# Notebook: nanobody changes against an FkbM family methyltransferase

Target, FkbM family methyltransferase: MRRRLKKFVERLAGVRILRDVPGGMSLGADLAQWLPKLDVKVVFDVGANTGQSARAFASDFPSATIHSFEPGKAIFDQLVANVGQHPRVRCHQIAFGSAAGEHDFVVHKVLSHLAKAGEAPSGHPVEKVRVALLSEFCRQHAIERIGFLKIDTEGHDLEVLRGADEMLRDGRIDLVQVEAGMNPRNELHVPMERFKSFLEERGYLLFGIYEQKHEWSGEPQLRRADLTFLSPRIWQSPEMRWR

Starting binder, a nanobody, numbered sequentially along its chain: QVQLVESGGGSVQAGGSLRLSCAASGNTISNYGMGWFRQAPGKEREGVAALYSGTGNTYYADSVKGRFTVSLDNAKNTVYLQMNSLKPEDTALYYCAASTSYLRSASDLLTFTDYWGQGTQVTVSA

Predicted complex (target, then binder):
């Protein structure tokens, strides 16, 4: 397409015209380009909410069993209603963290979360939920490897990774995706630097940055993004890369 | 921590009935898939019946279908196993079990149990 005509059509239609999906726009496209031989058999969907991601994962990874984790009772019942009968989705009413037991869960719709140490009372309902270490859950249920670990727990993502430490050090989790805070004013999300430091210490390397969201009220700085990391098993393996 | 306490076991003649109870403490029973296992002397533990209280779904082993009924009393935080038409083959130690997983079958209970009770003995004489 000629450059002038392309720009004219784009302005008229209010869109951009691309020949190929650029790197960093689609995780699925990037995996197909860089890791065409990666076959994801197990997906962990931590913070599954009502199951929209679980449906997408079942479609995107047709060979995978999807394990969806949502600790809040009302939200979990909705997750089960939406995807509980899907033959490749398993639903679990569990939170993951660094200390097993029963913990307070603040019920606030999309802002629902495990109560943090020293958190002031919010005035929202609180329920007790089961928290497990992710590596202990896997041992208990004979899950040796995770192909894709997606974590979206509204600020608890690093604690989930701490509970998975054994499996991370063993390289038994191929891909890790976390939702990271991208500037210091974002107090909801864990800063990206903490995820990077934690995962790189365990041999994981950043693959890409996705779902970039700017600050509220039209402020231009980046608020959050999804960071996807590769285990050493993946980035050290030439056989994973080629068509 | 969730604690599970079984009761209601005992001795009965073949054709009789017993009702097992499992009282839960530490959390609301509606937050769990609940079920029953049994283990006869010299045999492996087997799943008997399960339910997920949030949906009302129930599941039974083939050997007990039509004779056993699992049910829930939210007010008492208790799950029950009504056992009718008992046979000597039903003689076993019966365990209450709880899971935070959505259970779709009795075999899911075997795979996904997180908490166990201590068991209650059922003996069925010929």
């Amino acid at each position: 397409m000629r450059r002038r005509l392309k720009k004219f059509v784009e302005r008229l239609a209010g869109v951009r015209i691309l020949r190929d999906v650029p790197g960093g726009m689609s995780l699925g496209a990037d995996l197909a380009q860089w890791l065409p031989k990666l076959d994801v058999k197990v997906v962990f969907d931590v913070g599954a909410n009502t199951g929209q991601s679980a449906r997408a994962f079942a479609s995107d990874f047709p060979s995978a069993t999807i394990h969806s984790f949502e600790p809040g009772k009302a939200i979990f019942d909705q997750l089960v209603a939406n995807v509980g009968q899907h033959p490749r989705v398993r639903c679990h009413q569990i939170a993951f963290g660094s200390a097993a037991g029963e913990h307070d869960f603040v019920v606030h719709k999309v802002l629902s979360h495990l109560a943090k140490a020293g958190e002031a009372p919010s005035g929202h309902p609180v329920e007790k939920v089961r928290v497990a270490l992710l590596s202990e859950f896997c041992r208990q249920h004979a899950i040796e490897r995770i192909g894709f670990l997606k974590i979206d727990t509204e600020g608890h993502d690093l604690e989930v990774l701490r509970g998975a430490d054994e499996m991370l050090r063993d390289g038994r989790i191929d891909l890790v995706q976390v939702e990271a805070g991208m500037n210091p004013r974002n107090e909801l999300h864990v800063p990206m630097e903490r995820f990077k430091s934690f995962l790189e210490e365990r041999g994981y390397l950043l693959f890409g940055i996705y779902e970039q969201k700017h600050e509220w009220s039209g402020e231009p700085q980046l608020r959050r993004a999804d960071l996807t990391f590769l285990s050493p098993r993946i980035w050290q393996s030439p056989e994973m890369r080629w068509r | 921590q969730v604690q599970l306490v079984e009761s209601g076991g005992g001795s009965v003649q073949a054709g009789g009935s017993l009702r097992l109870s499992c009282a839960a403490s530490g959390n609301t029973i509606s937050n769990y898939g609940m079920g029953w296992f049994r283990q006869a002397p010299g045999k492996e533990r087997e799943g008997v019946a399960a339910l997920y209280s949030g949906t009302g779904n129930t599941y039974y082993a083939d050997s007990v279908k039509g004779r056993f009924t699992v049910s829930l009393d939210n007010a008492k935080n208790t799950v029950y196993l009504q056992m009718n038409s008992l046979k000597p083959e039903d003689t076993a130690l019966y365990y209450c079990a709880a899971s935070t997983s959505y259970l779709r079958s009795a075999s899911d209970l075997l795979t996904f149990t997180d908490y166990w009770g201590q068991g209650t003995q059922v003996t069925v004489s010929a």

Structures and binding outcomes here are all computed, not measured, so experiments could show something different.

## D108E

The first mutant changes D108, in the binder's CDR3 loop, to glutamate, and computed binding stays about level. The starting design remains the incumbent.

D108 forms a salt bridge with the target's R90, and E108 forms the same one. The likely reason for the flat result is that both side chains carry a negative charge, which is what a partner like R90 calls for. The surroundings shift a little: the binder's Y32 now packs against target V80, while the binder's R104 loses its packing on R90.

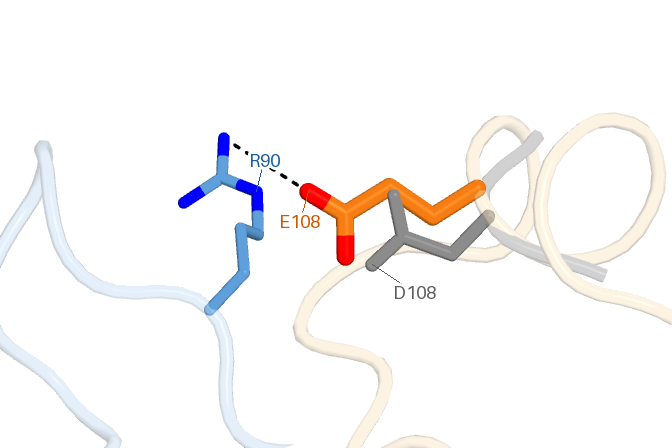
Close-up of D108E beside target residue R90, with the old side chain in gray, the new one in orange and the target in blue. Dashes in these pictures mark polar contacts in a single prediction; the description keeps to bonds found in a majority of the models.

## F112W

This mutant swaps one aromatic residue for a larger one near the end of CDR3, and computed binding goes up. It becomes the incumbent.

F112 packs on two target histidines, H92 and H141. W112 keeps both and also reaches H67, F137 and I143. A plausible reading is that the wider aromatic surface of tryptophan covers more of this largely aromatic patch. Nearby, the binder's D114 gains a backbone H-bond to Q140 and an H-bond to H141, and the binder's Y115 gains an H-bond to R130. These may contribute too.

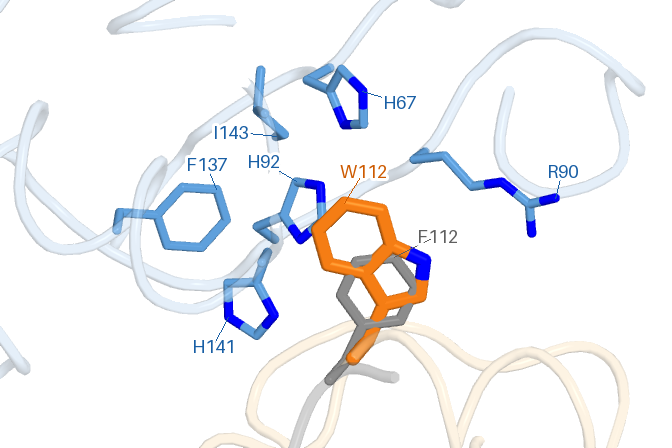
Close-up of F112W with target residues H67, R90, H92, F137, H141 and I143.

## Y102R

Here the tyrosine in the middle of CDR3 becomes arginine. Computed binding drops sharply, and the W112 design stays the incumbent.

Y102 packs on target V80 and G84, H-bonds to Q85, and pairs backbone to backbone with C91. With R102, the model no longer settles on a dependable placement, so there are no new contacts to read. What can be said is that arginine brings a positive charge and no aromatic ring to a spot where the tyrosine lies against the greasy side chain of V80. That mismatch probably matters.

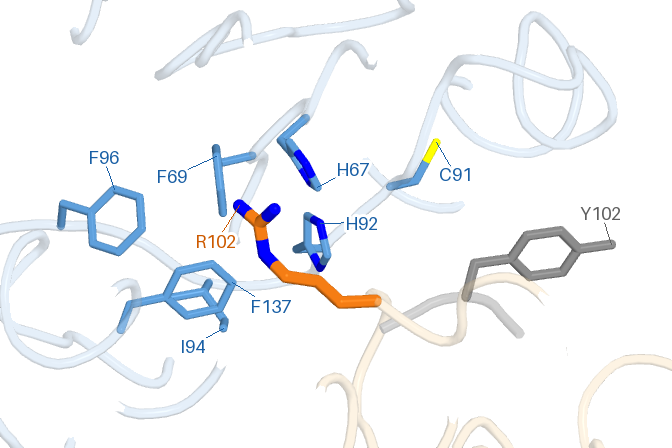
Close-up of Y102R laid onto the earlier design's pose, with target residues H67, F69, C91, H92, I94, F96 and F137.

## W112S

Position 112 changes again, this time from tryptophan to serine, and computed binding falls a long way. The incumbent is unchanged.

W112 packs on the target's H67, H92, F137, H141 and I143. Serine is small and polar, with no ring to lay across those residues, and the model finds no reliable pose for it. Loss of the aromatic surface is the simplest explanation, and it agrees with the gain seen when phenylalanine became tryptophan.

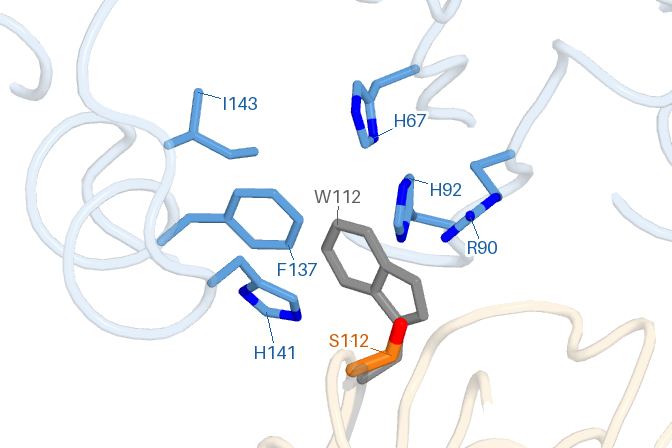
Close-up of W112S with target residues H67, R90, H92, F137, H141 and I143.

## Y102F and D108N

Two CDR3 changes arrive together: Y102 loses its hydroxyl, and D108 becomes the uncharged asparagine. Computed binding is far lower, and the incumbent holds its place.

In the incumbent, Y102 packs on target V80 and G84 and H-bonds to Q85, while D108 makes a salt bridge with R90. Phenylalanine can still pack but cannot make the tyrosine's side-chain H-bond, and neutral asparagine cannot make a salt bridge. Each change therefore removes a polar link. The model gives neither new residue a trustworthy position, and nothing here separates their shares of the loss.

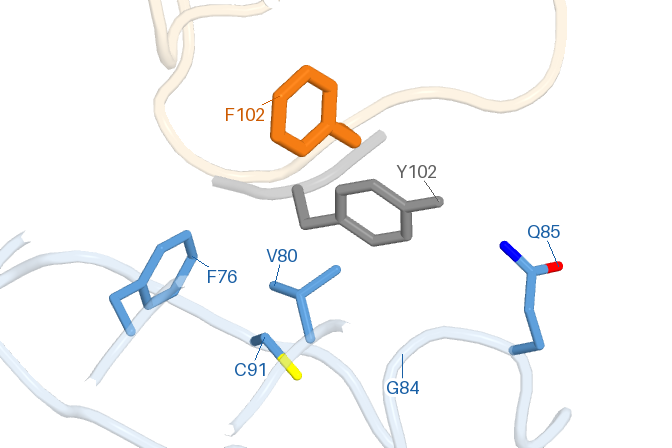
Close-up of Y102F laid onto the earlier design's pose, with target residues F76, V80, G84, Q85 and C91.

## T100S

This mutant trims threonine to serine near the start of CDR3. Computed binding rises, and S100 joins W112 in the new incumbent.

T100 pairs backbone to backbone with target Q93. S100 keeps that pairing, packs on I94 and H-bonds to R130. Serine retains the hydroxyl but lacks threonine's methyl group, so an easier fit is one possible reason. The starting design's threonine also made the I94 and R130 contacts, however, so they are not unique to serine.

Elsewhere in the binder, the backbone of S30 gains an H-bond to K73, and Y52 packs on F76 and H-bonds to D77. In exchange, D114 loses its backbone H-bond to Q140, and Y115 loses its contacts with R130.

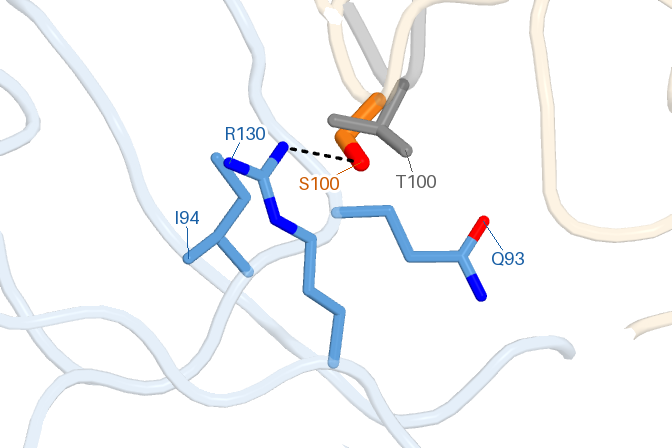
Close-up of T100S with target residues Q93, I94 and R130.

## S30A

In CDR1, S30 becomes alanine, and computed binding barely moves. The incumbent stays as it is.

The one contact listed for S30 is an H-bond from its backbone to the target's K73, and A30 makes it as well. Removing the side-chain hydroxyl leaves that bond intact, which fits the level result. The binder's S101 also picks up some packing on H92, with no visible benefit.

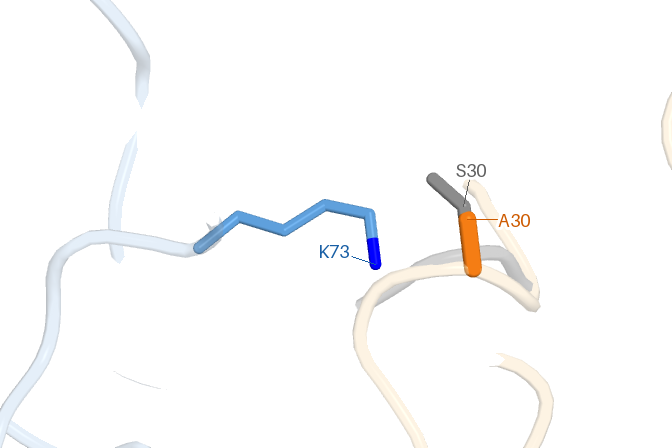
Close-up of S30A with target residue K73.

## Y52F and G54L

Both changes in this mutant fall in CDR2, where Y52 loses its hydroxyl and G54 gains a bulky, greasy side chain. Computed binding goes down, and the incumbent is kept.

Y52 packs on target F76 and H-bonds to D77. F52 cannot make that side-chain H-bond, and it shows no lasting contact of any kind. L54 does find something new, packing on V80 where G54 had only slight contact with K73 and D77. One greasy contact seems a poor trade for the polar ones, since S30 also loses its bond to K73, and the binder's R104 loses its link to the V89 backbone and its packing on R90. Which of the two changes does the harm is unresolved.

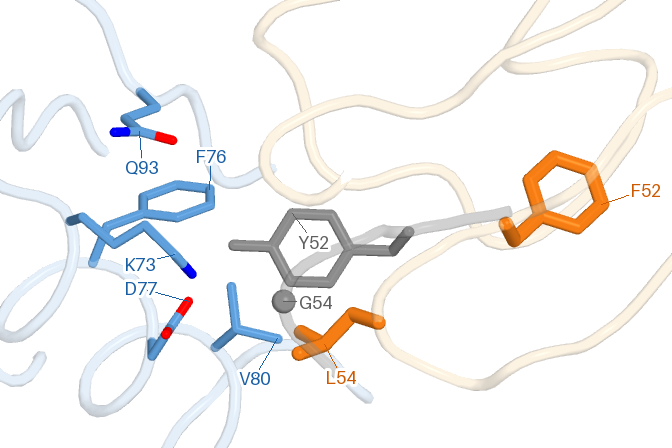
Close-up of Y52F and G54L with target residues K73, F76, D77, V80 and Q93.

## Y102I

Y102 now becomes isoleucine, which is greasy but not aromatic. Computed binding declines, and Y102 remains in the incumbent.

In the current incumbent, Y102 packs on target V80, G84 and C91, H-bonds to Q85, and uses its backbone to bond with both R90 and C91. I102 keeps the backbone bonds and the packing on V80 and C91, and adds F76. It gives up G84 and the H-bond to Q85. Isoleucine has no polar group to replace the tyrosine's, which probably explains at least part of the decline.

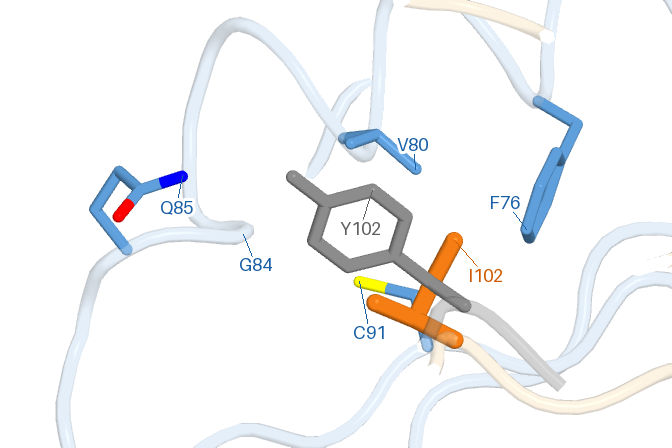
Close-up of Y102I with target residues F76, V80, G84, Q85 and C91.

## G26P and R104Y

This pair changes G26, at the edge of CDR1, to proline and R104, in CDR3, to tyrosine. Computed binding drops steeply, and the incumbent stands.

The side chain of R104 H-bonds to the target backbone at G84, H86 and V89 and also packs on R90, even though the two arginines have like charges. Y104 keeps the bonds at G84 and H86 and packs on G84, Q85 and R90, but the V89 link is gone. G26 has only a faint contact with E102, and P26 has none that lasts.

The rest of the interface shifts as well. The binder's Y32 takes over contacts with F76 and D77 that Y52 had made, and S30 loses its bond to K73. The local contacts at 104 do not account for so large a drop, and the pair cannot be split.

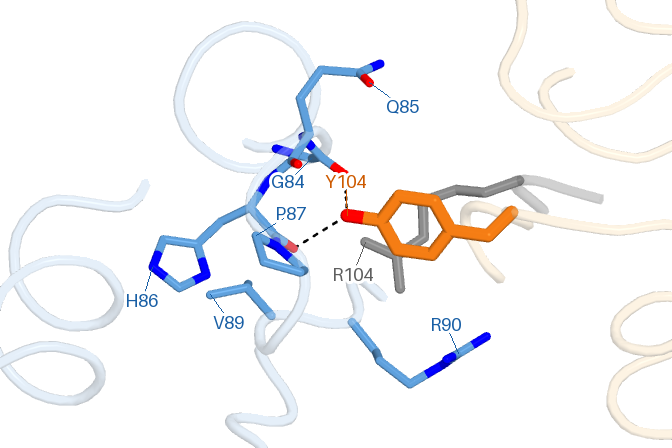
Close-up of R104Y with target residues G84, Q85, H86, P87, V89 and R90.

## Y102K

Lysine takes the place of Y102, and computed binding falls heavily. The incumbent does not change.

The tyrosine's packing on V80, G84 and C91 and its H-bond to Q85 have no dependable counterpart, because the model cannot place K102 with any certainty. As with arginine, a flexible, positively charged chain replaces an aromatic one beside greasy V80, and that is the likeliest problem.

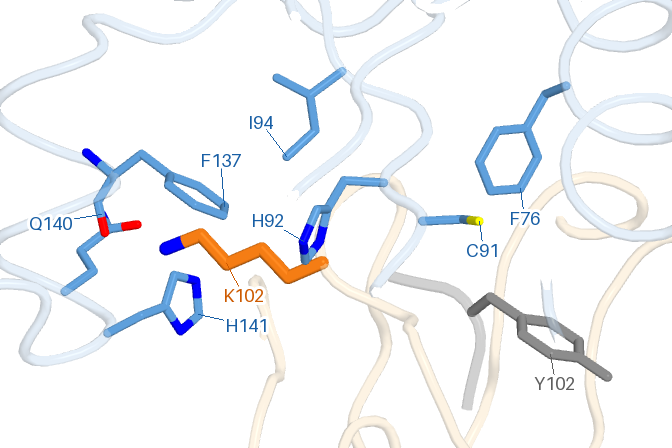
Close-up of Y102K laid onto the earlier design's pose, with target residues F76, C91, H92, I94, F137, Q140 and H141.

## R104I

R104 becomes isoleucine, with no other change. Computed binding plunges, and arginine stays in the incumbent.

R104 reaches the target backbone at G84, H86 and V89 through side-chain H-bonds. Isoleucine's side chain has no group that can form H-bonds, so all three must go, and the model offers no steady pose in return. Removing the like charge near R90 evidently does not compensate.

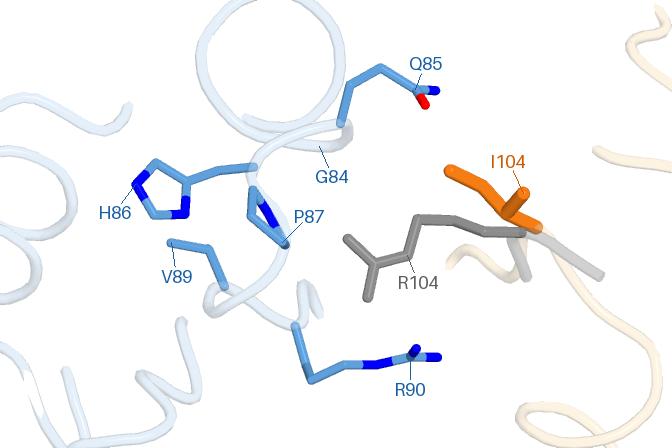
Close-up of R104I laid onto the earlier design's pose, with target residues G84, Q85, H86, P87, V89 and R90.

## N31D and S101G

One change here is in CDR1, asparagine to aspartate, and the other is in CDR3, serine to glycine. Computed binding sinks far below the incumbent, which carries on.

S101 H-bonds to target H92, and glycine has no side chain with which to do the same. N31 only grazes K73, Q93 and K128. An acid near two lysines might look favorable on charge alone, so the contacts give no clear reason for D31 to hurt. Neither new residue is placed with confidence, and their effects remain tangled.

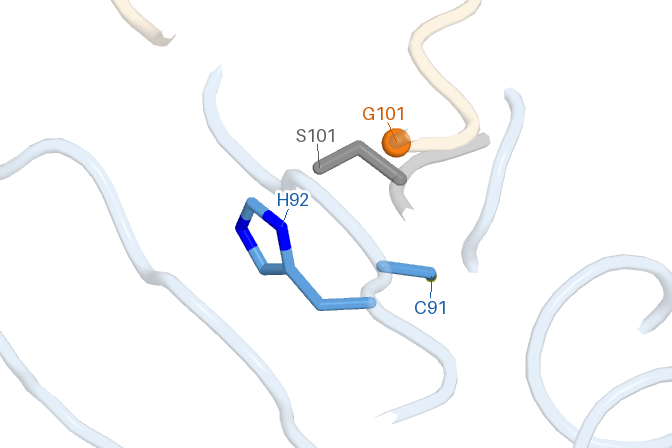
Close-up of S101G with target residues C91 and H92.

## Y52S and G54S

Two CDR2 positions become serine in the same mutant, and computed binding goes up. Both serines are carried into the new incumbent.

Y52 had packed on target F76 and H-bonded to D77, whereas S52 makes no steady contact. S54 takes up the H-bond to D77 and also packs on V80. A short polar side chain at 54 thus appears able to serve D77 without the large tyrosine at 52, though the two changes were not tried apart. The binder's S101 gains packing on H92, and Y102 loses its packing on C91.

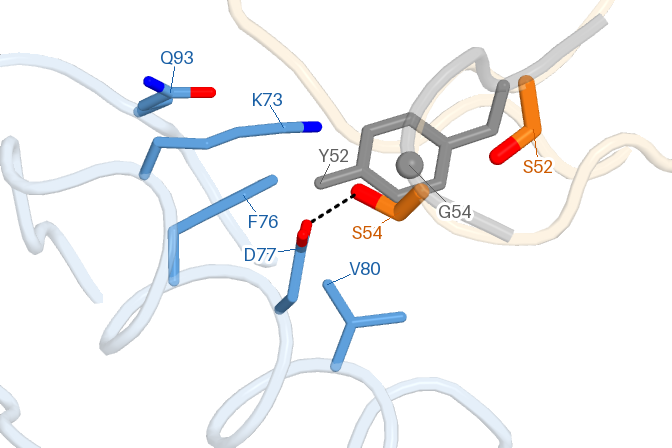
Close-up of Y52S and G54S with target residues K73, F76, D77, V80 and Q93.

## S52L and D108E

This mutant puts leucine at position 52 in CDR2 and glutamate at 108 in CDR3. Computed binding goes down, and the incumbent is retained.

L52 touches the target no more steadily than S52 does, and E108 preserves the salt bridge with R90. The losses lie elsewhere in the binder: N27 drops its H-bond to E102, S30 its backbone bond to K73, and S54 its H-bond to D77. T113 gains a backbone H-bond to Q140. Since D108E alone was neutral in the starting design, greasy L52 is the likelier culprit, but this pairing does not prove it.

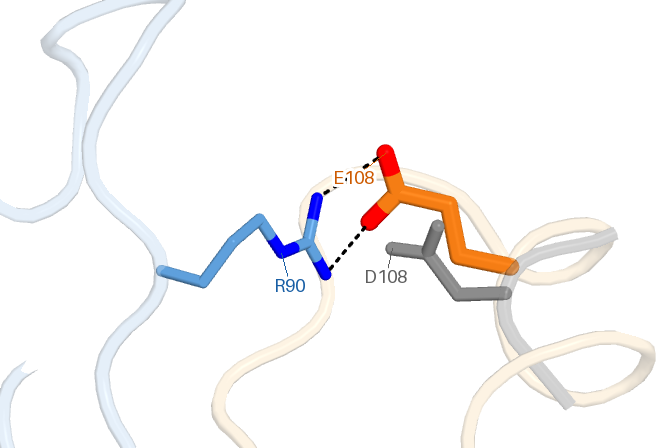
Close-up of D108E with target residue R90.

## The final design

The best design overall carries F112W, T100S, Y52S and G54S, and its computed binding is far above that of the starting nanobody.

Final binder: QVQLVESGGGSVQAGGSLRLSCAASGNTISNYGMGWFRQAPGKEREGVAALSSSTGNTYYADSVKGRFTVSLDNAKNTVYLQMNSLKPEDTALYYCAASSSYLRSASDLLTWTDYWGQGTQVTVSA

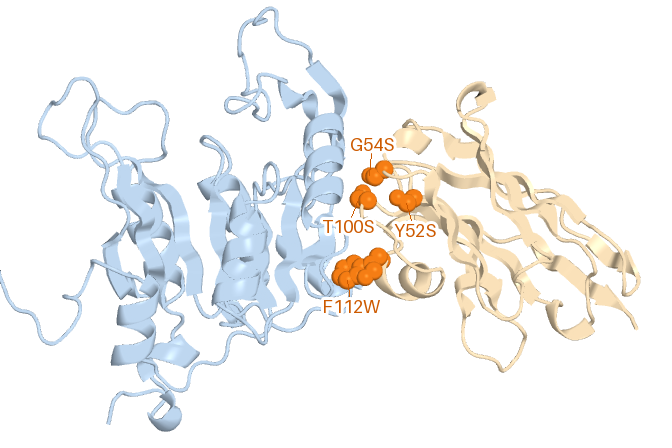
The whole final complex, with the target in pale blue, the binder in pale orange and the side chains that differ from the start as orange spheres.

## What this target wants from a binder

The predictions favor an interface led by CDR3. At 112 they favor a large aromatic side chain against H67, H92, F137 and H141: tryptophan outdoes phenylalanine, and serine fails badly. At 102 they favor tyrosine, which combines packing on V80 and G84 with an H-bond to Q85. Isoleucine keeps some of the packing and loses less than lysine or arginine, so positive charge is best avoided there. Phenylalanine was tried only alongside D108N, so its own cost is unknown.

At 104, arginine is favored for its H-bonds to the target backbone. Isoleucine is heavily penalized, and tyrosine did poorly in company with G26P. At 108, an acid suits R90. Aspartate and glutamate look interchangeable when swapped alone, while the neutral asparagine was seen only in a losing pair. At 100, serine is preferred to threonine, close to Q93, I94 and R130. S101 is worth keeping for H92, although its only test also changed N31.

CDR2 seems to want small and polar residues facing D77. Serine at both 52 and 54 is favored as a pair, while both mutants that put leucine in this loop lost ground, each with a second change present. In CDR1, the S30 side chain appears dispensable, because its bond to K73 comes from the backbone. N27 and D114, which contact E102 and R130, were never varied, so their importance is suggested only by the modelled contacts.